Nanobody design against a putative Maricaulis endonuclease

The surface this nanobody covers on a putative endonuclease from Maricaulis combines a charged N-terminal loop with two helical stretches bearing leucines and tryptophans. All structures and binding effects are computed predictions, not measurements.

Target sequence: MEDREGTIAVYMMASRYDGPIYTGVTANLLWRIRQHKDGSASGFTRKYKCTSLVWWEPHGVIVEAIRREKRIKKWPRQWKINLIEDRNPHWRDLWDELWAVPPNPGLKL

Starting nanobody: QLQLVESGGGLVQAGGSLRLSCTASGSYILAGWFRQGPGKEREFVAVIFVEGGSTYYVDSVKGRFTISRDNAKNTLYLQMNSLKSEDTAVYYCAARRNYRVDGNLYWGKGTRVTVSS

The predicted pose of the binder on its target:
Amino acid sequence: MEDREGTIAVYMMASRYDGPIYTGVTANLLWRIRQHKDGSASGFTRKYKCTSLVWWEPHGVIVEAIRREKRIKKWPRQWKINLIEDRNPHWRDLWDELWAVPPNPGLKL
Amino acid sequence: QLQLVESGGGLVQAGGSLRLSCTASGSYILAGWFRQGPGKEREFVAVIFVEGGSTYYVDSVKGRFTISRDNAKNTLYLQMNSLKSEDTAVYYCAARRNYRVDGNLYWGKGTRVTVSS
């Protein structure tokens, strides 16, 4: 049996600096970002080629992650940009860091 | 416990090619290569997901390096073409047995690659 235990997280995908932003929630961050990069995760990220992980925060409980994601989805675009740029001002693809380094602490609102 | 053993490093001329191998003692769900150049921090090079075979590369090696695996031999490969002096580093094989970002990342001891100009 394949081990699918993963990191619960809220995350944002983008295609480029200051491009369209996709907000999502997942129980398995690494697997879900792979799906977005392959074009199999959502119509939005496939249509706009949002394959760069520009922000994420871990959560211990999926219910809290879903609640957080719903709040963020209602935010003005500029608030989402502020969240990204607080720790990733150049919108680097954080994928390169995910699999080898500890996650950054999540932000709660 | 997962053990990883790299081989295939060596001295090569710029523009040349080299293939690294990494044999694992057990199963994993994703594996890849990192490298550490002189005076630099260890950096991501490439990763492959066992399920589906998806691969991802750092921009500086796209089109030149290819990661692959032989499932029967439980061996991971990195084919390095069009080598540049900037590719000089100790190359490490690494693997994960689950998708947790805070989970264990298993490392090999590294194999040295030197690209002469």

Numbering runs sequentially along each chain, not by an antibody scheme. Residues are the binder's unless marked as the target's.

The first variant, V101A, trims a valine that touches target T7, L30, W56 and L98 and makes a backbone hydrogen bond to that threonine. With this swap, binding is predicted to go down. The variant cannot be placed reliably, and alanine probably underfills the hydrophobic patch.

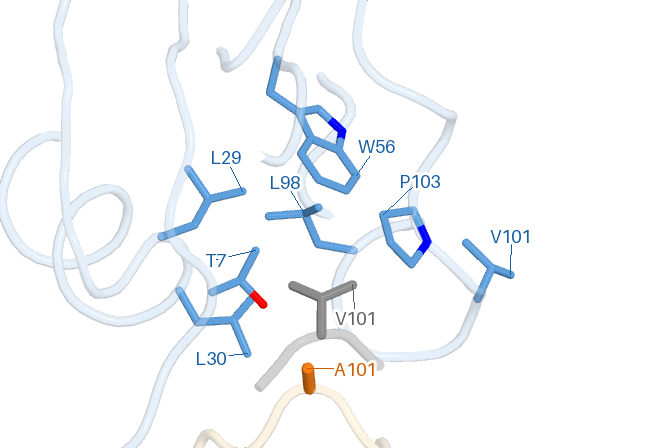
V101A laid onto the earlier pose, with the old side chain gray, the new one orange, and target residues including T7, L30, W56 and L98 blue. Here and below, any dashes link polar atoms that lie close in one sampled model; only those that persist from model to model count as bonds in the text.

E51D, V101P and L105I alter a salt bridge to target R4, the same valine, and a leucine against target W99 and A100. The computed verdict is a loss. The pose is uncertain; proline may distort the backbone at 101, but its effect is not isolated.

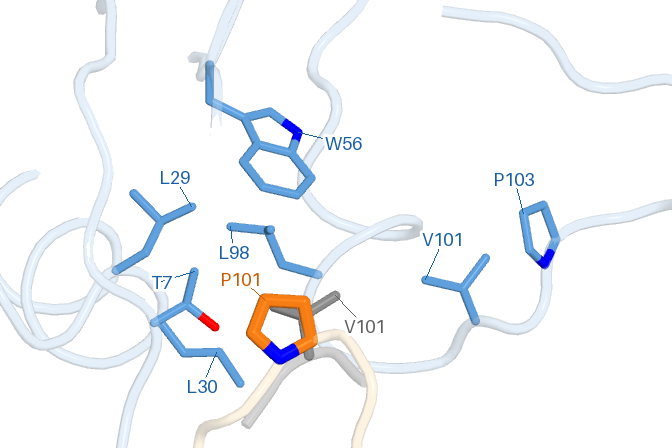
V101P beside target T7, L30, W56 and L98.

S54Q and Y56E replace two hydrogen-bond partners of target R34 and D38, while R96M replaces an arginine against target W99. This variant gives a large predicted affinity loss. No dependable pose emerges, perhaps because E56 gives up a ring and brings negative charge near target D38.

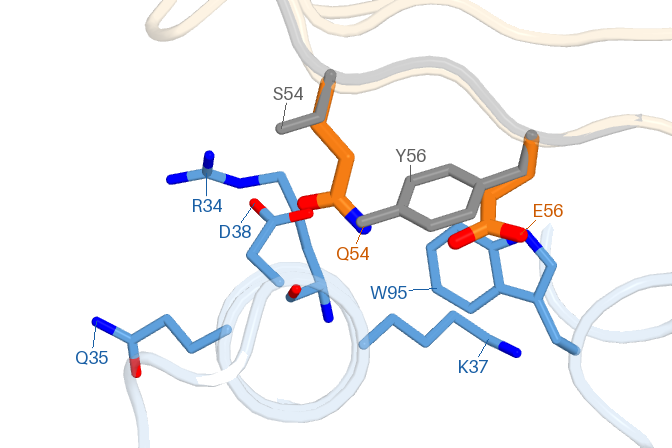
Y56E and S54Q laid onto the earlier pose near target R34, K37 and D38.

E51D, R96K and N98Q change residues touching target R4, W99 and D3, respectively. Scoring suggests better predicted binding, and this becomes the running best. D51 keeps the salt bridge and adds contact with target W31 and a backbone hydrogen bond to target R34. K96 still meets target W99, Q98 has no steady partner, and W107 reaches target P102, though S54 and Y56 lose their hydrogen bonds to target R34. The shorter acid may fit more closely, but the swaps share the credit.

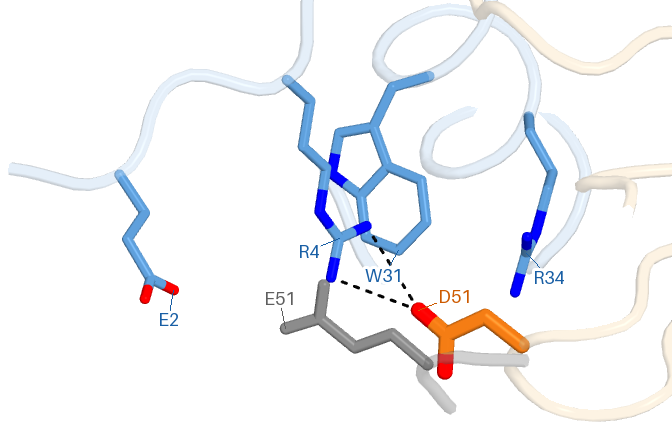
E51D among target E2, R4, W31 and R34.

I29L changes a residue grazing target L30, alongside V50G and D102F at positions without steady contacts. If these are applied, binding is expected to stay about flat, so the running best stands. L29 meets target E2 and R4, F102 meets target W56, and G50 has no steady partner. Losses elsewhere, including D51's backbone hydrogen bond, may offset those additions.

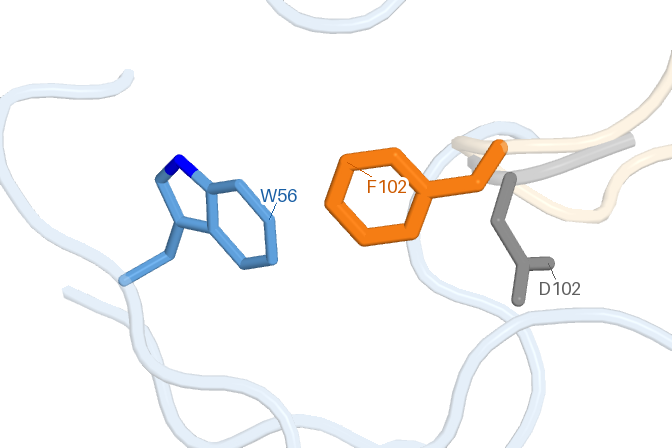
D102F beside target W56.

D51E and K96R restore starting residues at sites touching target R4, W31, R34 and W99, while L105I changes a marginal contact with target W99 through V101. The modelled verdict is a loss. There is no trustworthy pose, but undoing two swaps from the running best plausibly contributes.

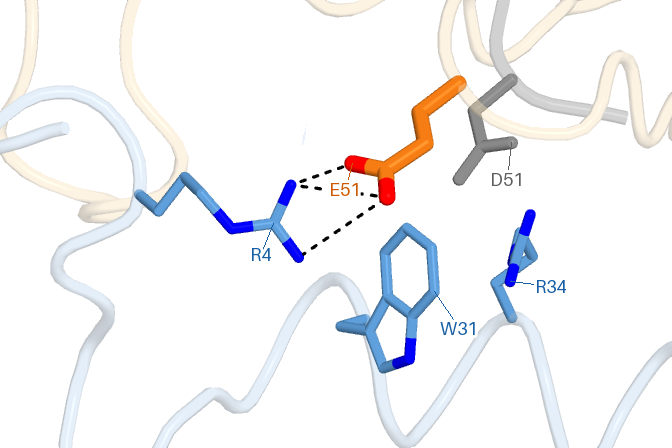
D51E near target R4, W31 and R34.

V47W, S54E and R100T alter a contact with target W99, a hydrogen bond to target D38, and an arginine lying along target E5 and G6. Predicted affinity falls sharply, and the pose is unresolved. Tryptophan may crowd the interface, glutamate may repel target D38, and threonine removes a positive charge beside target E5.

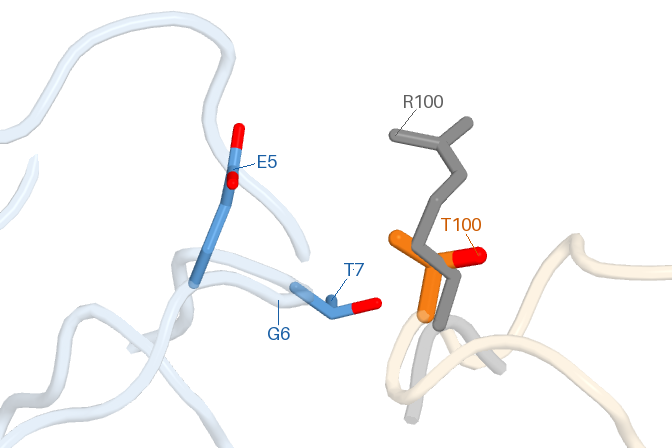
R100T alongside target E5, G6 and T7.

L30I changes a leucine brushing target L30 and W99, K96R a lysine against that tryptophan, and Q98N a residue without a steady partner. Scoring suggests far poorer predicted binding. With no reliable pose, contacts cannot explain why such conservative swaps cost so much.

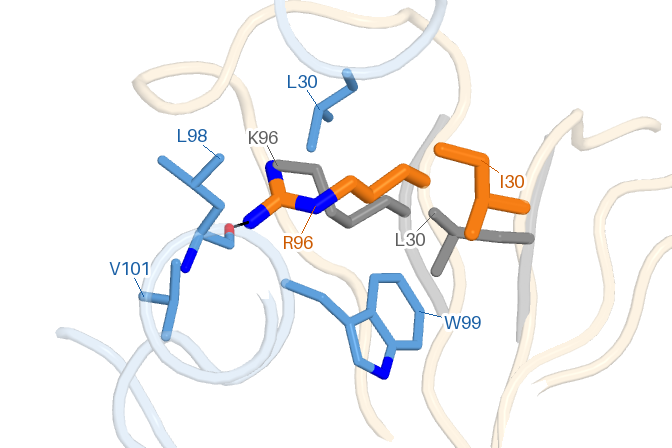
K96R and L30I near target L30, L98 and W99.

F49Y alters a ring against target L30, R34 and W95, joined by K96M beside target W99 and V101F beside target T7 and L98. With these swaps, binding is predicted to drop steeply. The variant has no settled placement; extra bulk at 101 or a buried hydroxyl at 49 could be responsible.

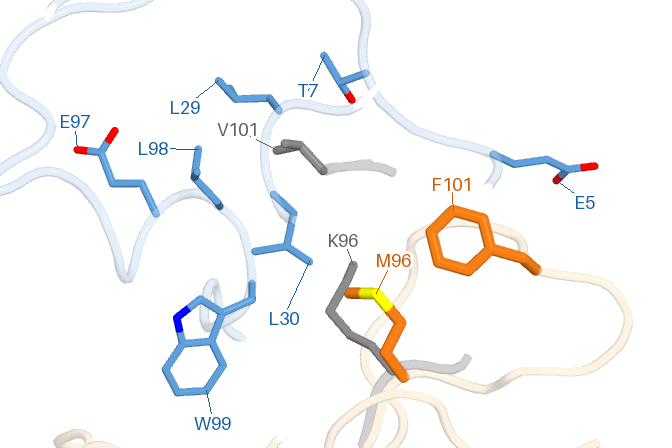
V101F and K96M laid onto the earlier pose near target T7, L30, L98 and W99.

K96R, Q98N and V101P change the lysine on target W99, the unpartnered glutamine, and the valine bonded to target T7. The computed verdict is a large loss, without a credible pose. Proline is again a suspect, since it restricts the backbone and lacks an amide hydrogen to donate.

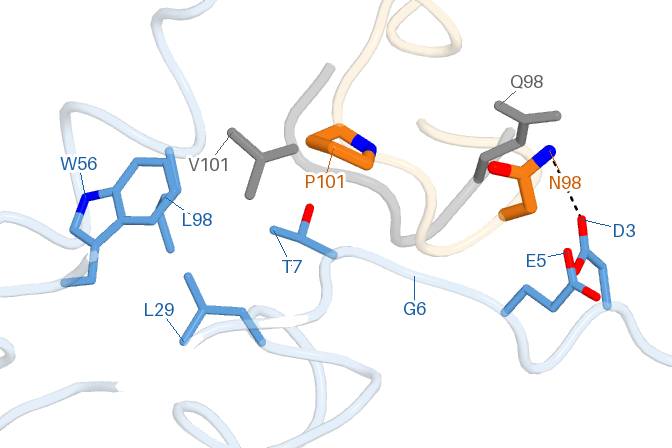
V101P and Q98N near target D3, E5, T7 and L98.

D102F alone replaces an aspartate with no lasting target contact. The variant shows a predicted affinity loss. F102 touches target W56, V101 and P105, while W107 leaves target P102. The added contacts do not explain the result, and any cost is apparently masked when I29L and V50G accompany the swap.

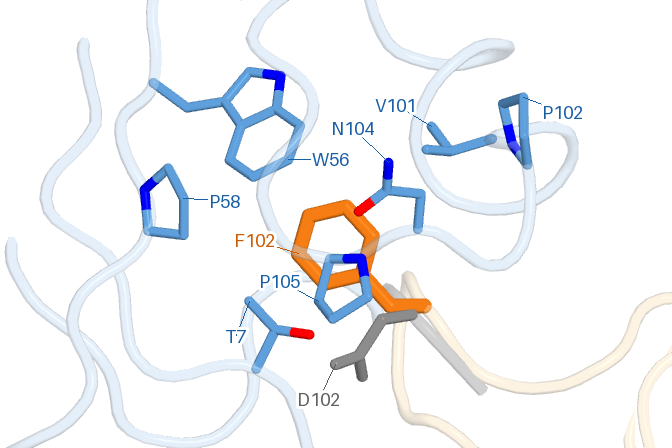
D102F among target W56, V101, P102 and P105.

I29L alone reshapes the side chain that skims target L30. Scoring suggests essentially unchanged predicted binding, and the swap is not kept. L29 reaches target E2 and R4, and R97 pairs backbones with target D3, while W107 loses target P102. These exchanges seem to bring little net benefit.

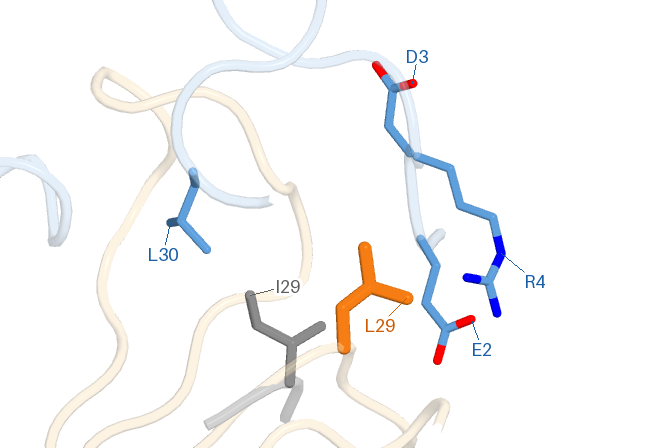
I29L near target E2, D3, R4 and L30.

I29L returns with S54N, at the serine bonded to target D38, and N104W, at a position without steady contact. If all three are applied, binding is predicted to go up, making this the running best. The pose shifts, and L29 meets target E2 and R4. N54 hydrogen-bonds to target R34 and D38, and W104 lies against target W99 and hydrogen-bonds to its backbone. The neutral amide and the new ring probably matter most, since I29L alone changes little, but their contributions cannot be separated.

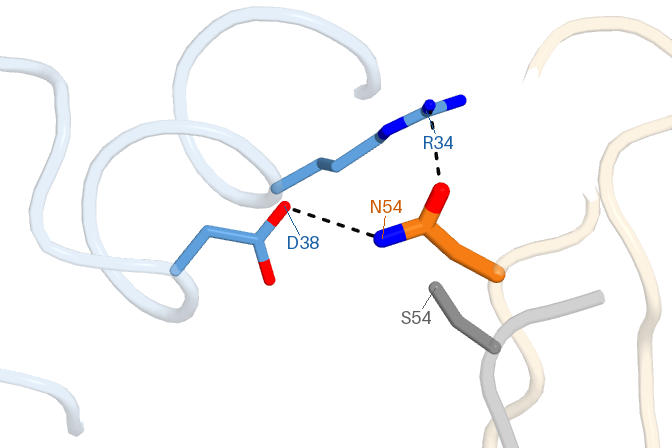
S54N beside target R34 and D38.

V101K replaces the valine now nestled among target T7, L30, W56 and L98. The modelled verdict is a heavy loss. No convincing pose remains, most likely because a long, charged side chain suits this compact hydrophobic site poorly.

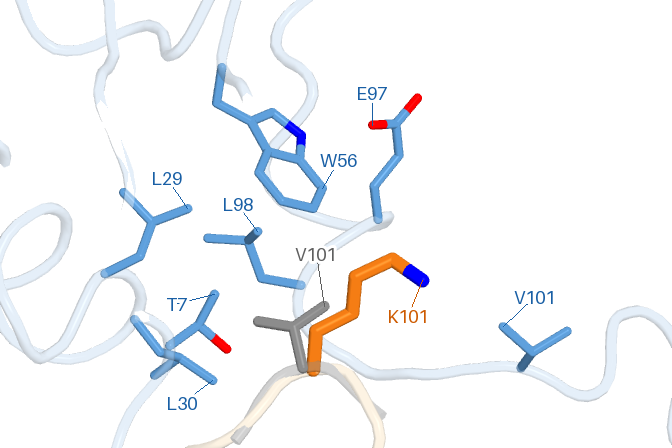
V101K among target T7, L30, W56 and L98.

Q98N shortens a glutamine that now rests against target D3. This variant yields a predicted affinity gain and becomes the running best. N98 only brushes target D3 and E5, while F49 gains contact with target L30. The shorter amide may let the binder settle better, though its own contacts explain little.

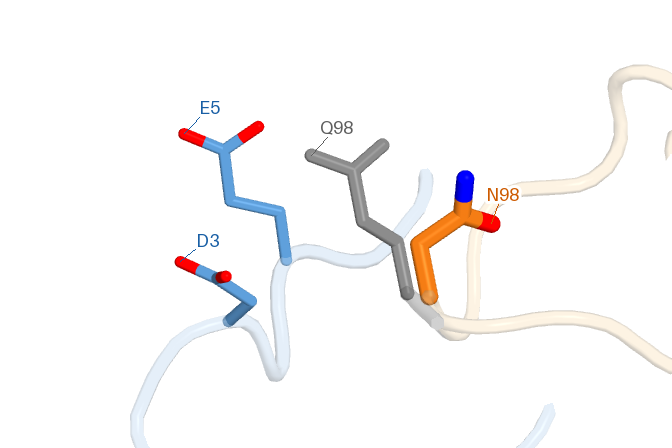
Q98N beside target D3 and E5.

L30N, N54E and R97G alter a contact with target W99, a hydrogen bond to target R34, and a faint contact with target D3. Scoring suggests much poorer predicted binding, with no clear pose. Lost hydrophobic contact, an acid near target D38 and a looser loop are all plausible causes.

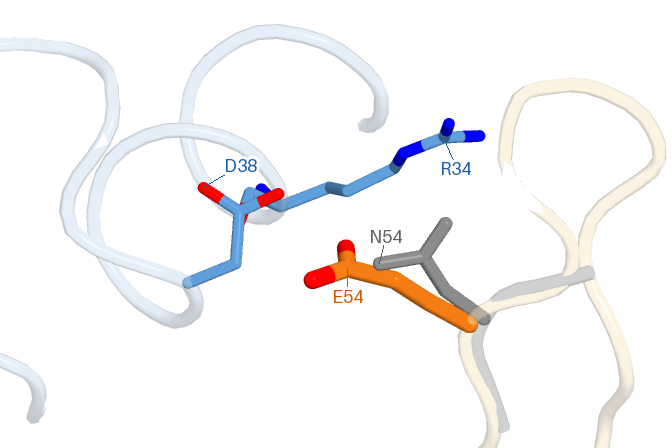
N54E laid onto the earlier pose beside target R34 and D38.

L30Y changes the leucine on target W99, while N98D and G103I change residues lightly touching target D3 and E5, and target P102, respectively. With these swaps, binding is expected to go far down. The placement is uncertain; D98 may repel the acidic loop, and the two larger side chains may not fit.

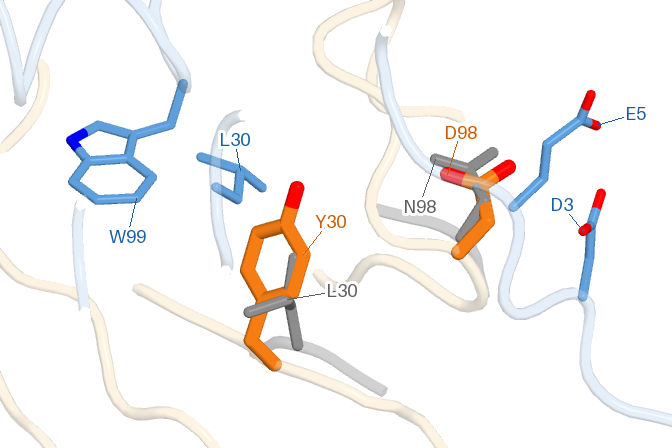
N98D and L30Y near target D3, E5, L30 and W99.

L29I, V101P and W104K replace the leucine on target R4, the valine in the hydrophobic patch, and the tryptophan on target W99. The computed verdict is a large loss. No pose is dependable, and the variant probably disrupts two hydrophobic contact sites at once.

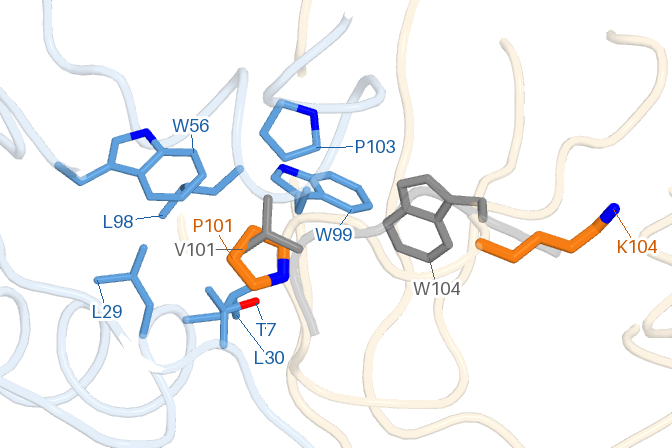
V101P and W104K near target T7, W56, L98 and W99.

The best design overall is the one produced by the lone Q98N swap. It carries I29L, E51D, S54N, R96K and N104W, with position 98 back at its original asparagine. It is predicted to bind far better than the start, with moderate confidence in the modelled interface.

Final nanobody: QLQLVESGGGLVQAGGSLRLSCTASGSYLLAGWFRQGPGKEREFVAVIFVDGGNTYYVDSVKGRFTISRDNAKNTLYLQMNSLKSEDTAVYYCAAKRNYRVDGWLYWGKGTRVTVSS

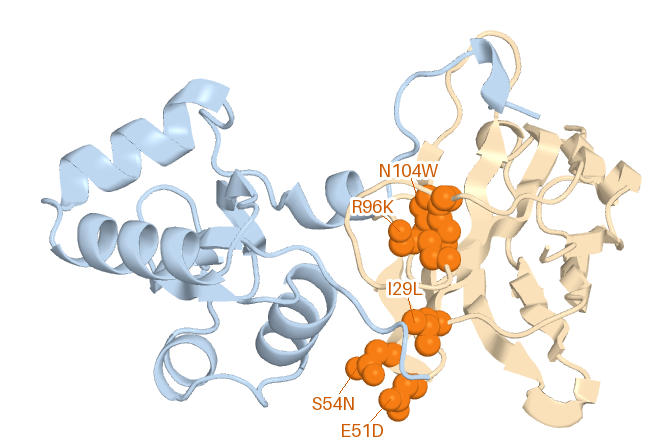
The whole final complex, with the target pale blue, the binder pale orange, and side chains that differ from the start as orange spheres.

The predictions favor a binder that runs Y99, R100 and V101 along the target's N-terminal loop, with backbone hydrogen bonds to target E5 and T7. Position 101 is best left as valine: alanine and lysine each lose alone, and every combination containing proline or phenylalanine there also loses. Target W99 is covered by hydrophobic side chains at 30, 44, 47, 49 and 104. On the polar side, the favored set is aspartate at 51 for target R4, asparagine at 54 for target R34, tyrosine at 56 against target K37 and W95, and asparagine at 98. Support for D51, N54, K96 and W104 comes only from combined swaps. The predictions discourage phenylalanine at 102 and, less certainly because other swaps came along, replacing binder L30 or placing acids at 54, 56 or 98 near the target's own acidic residues.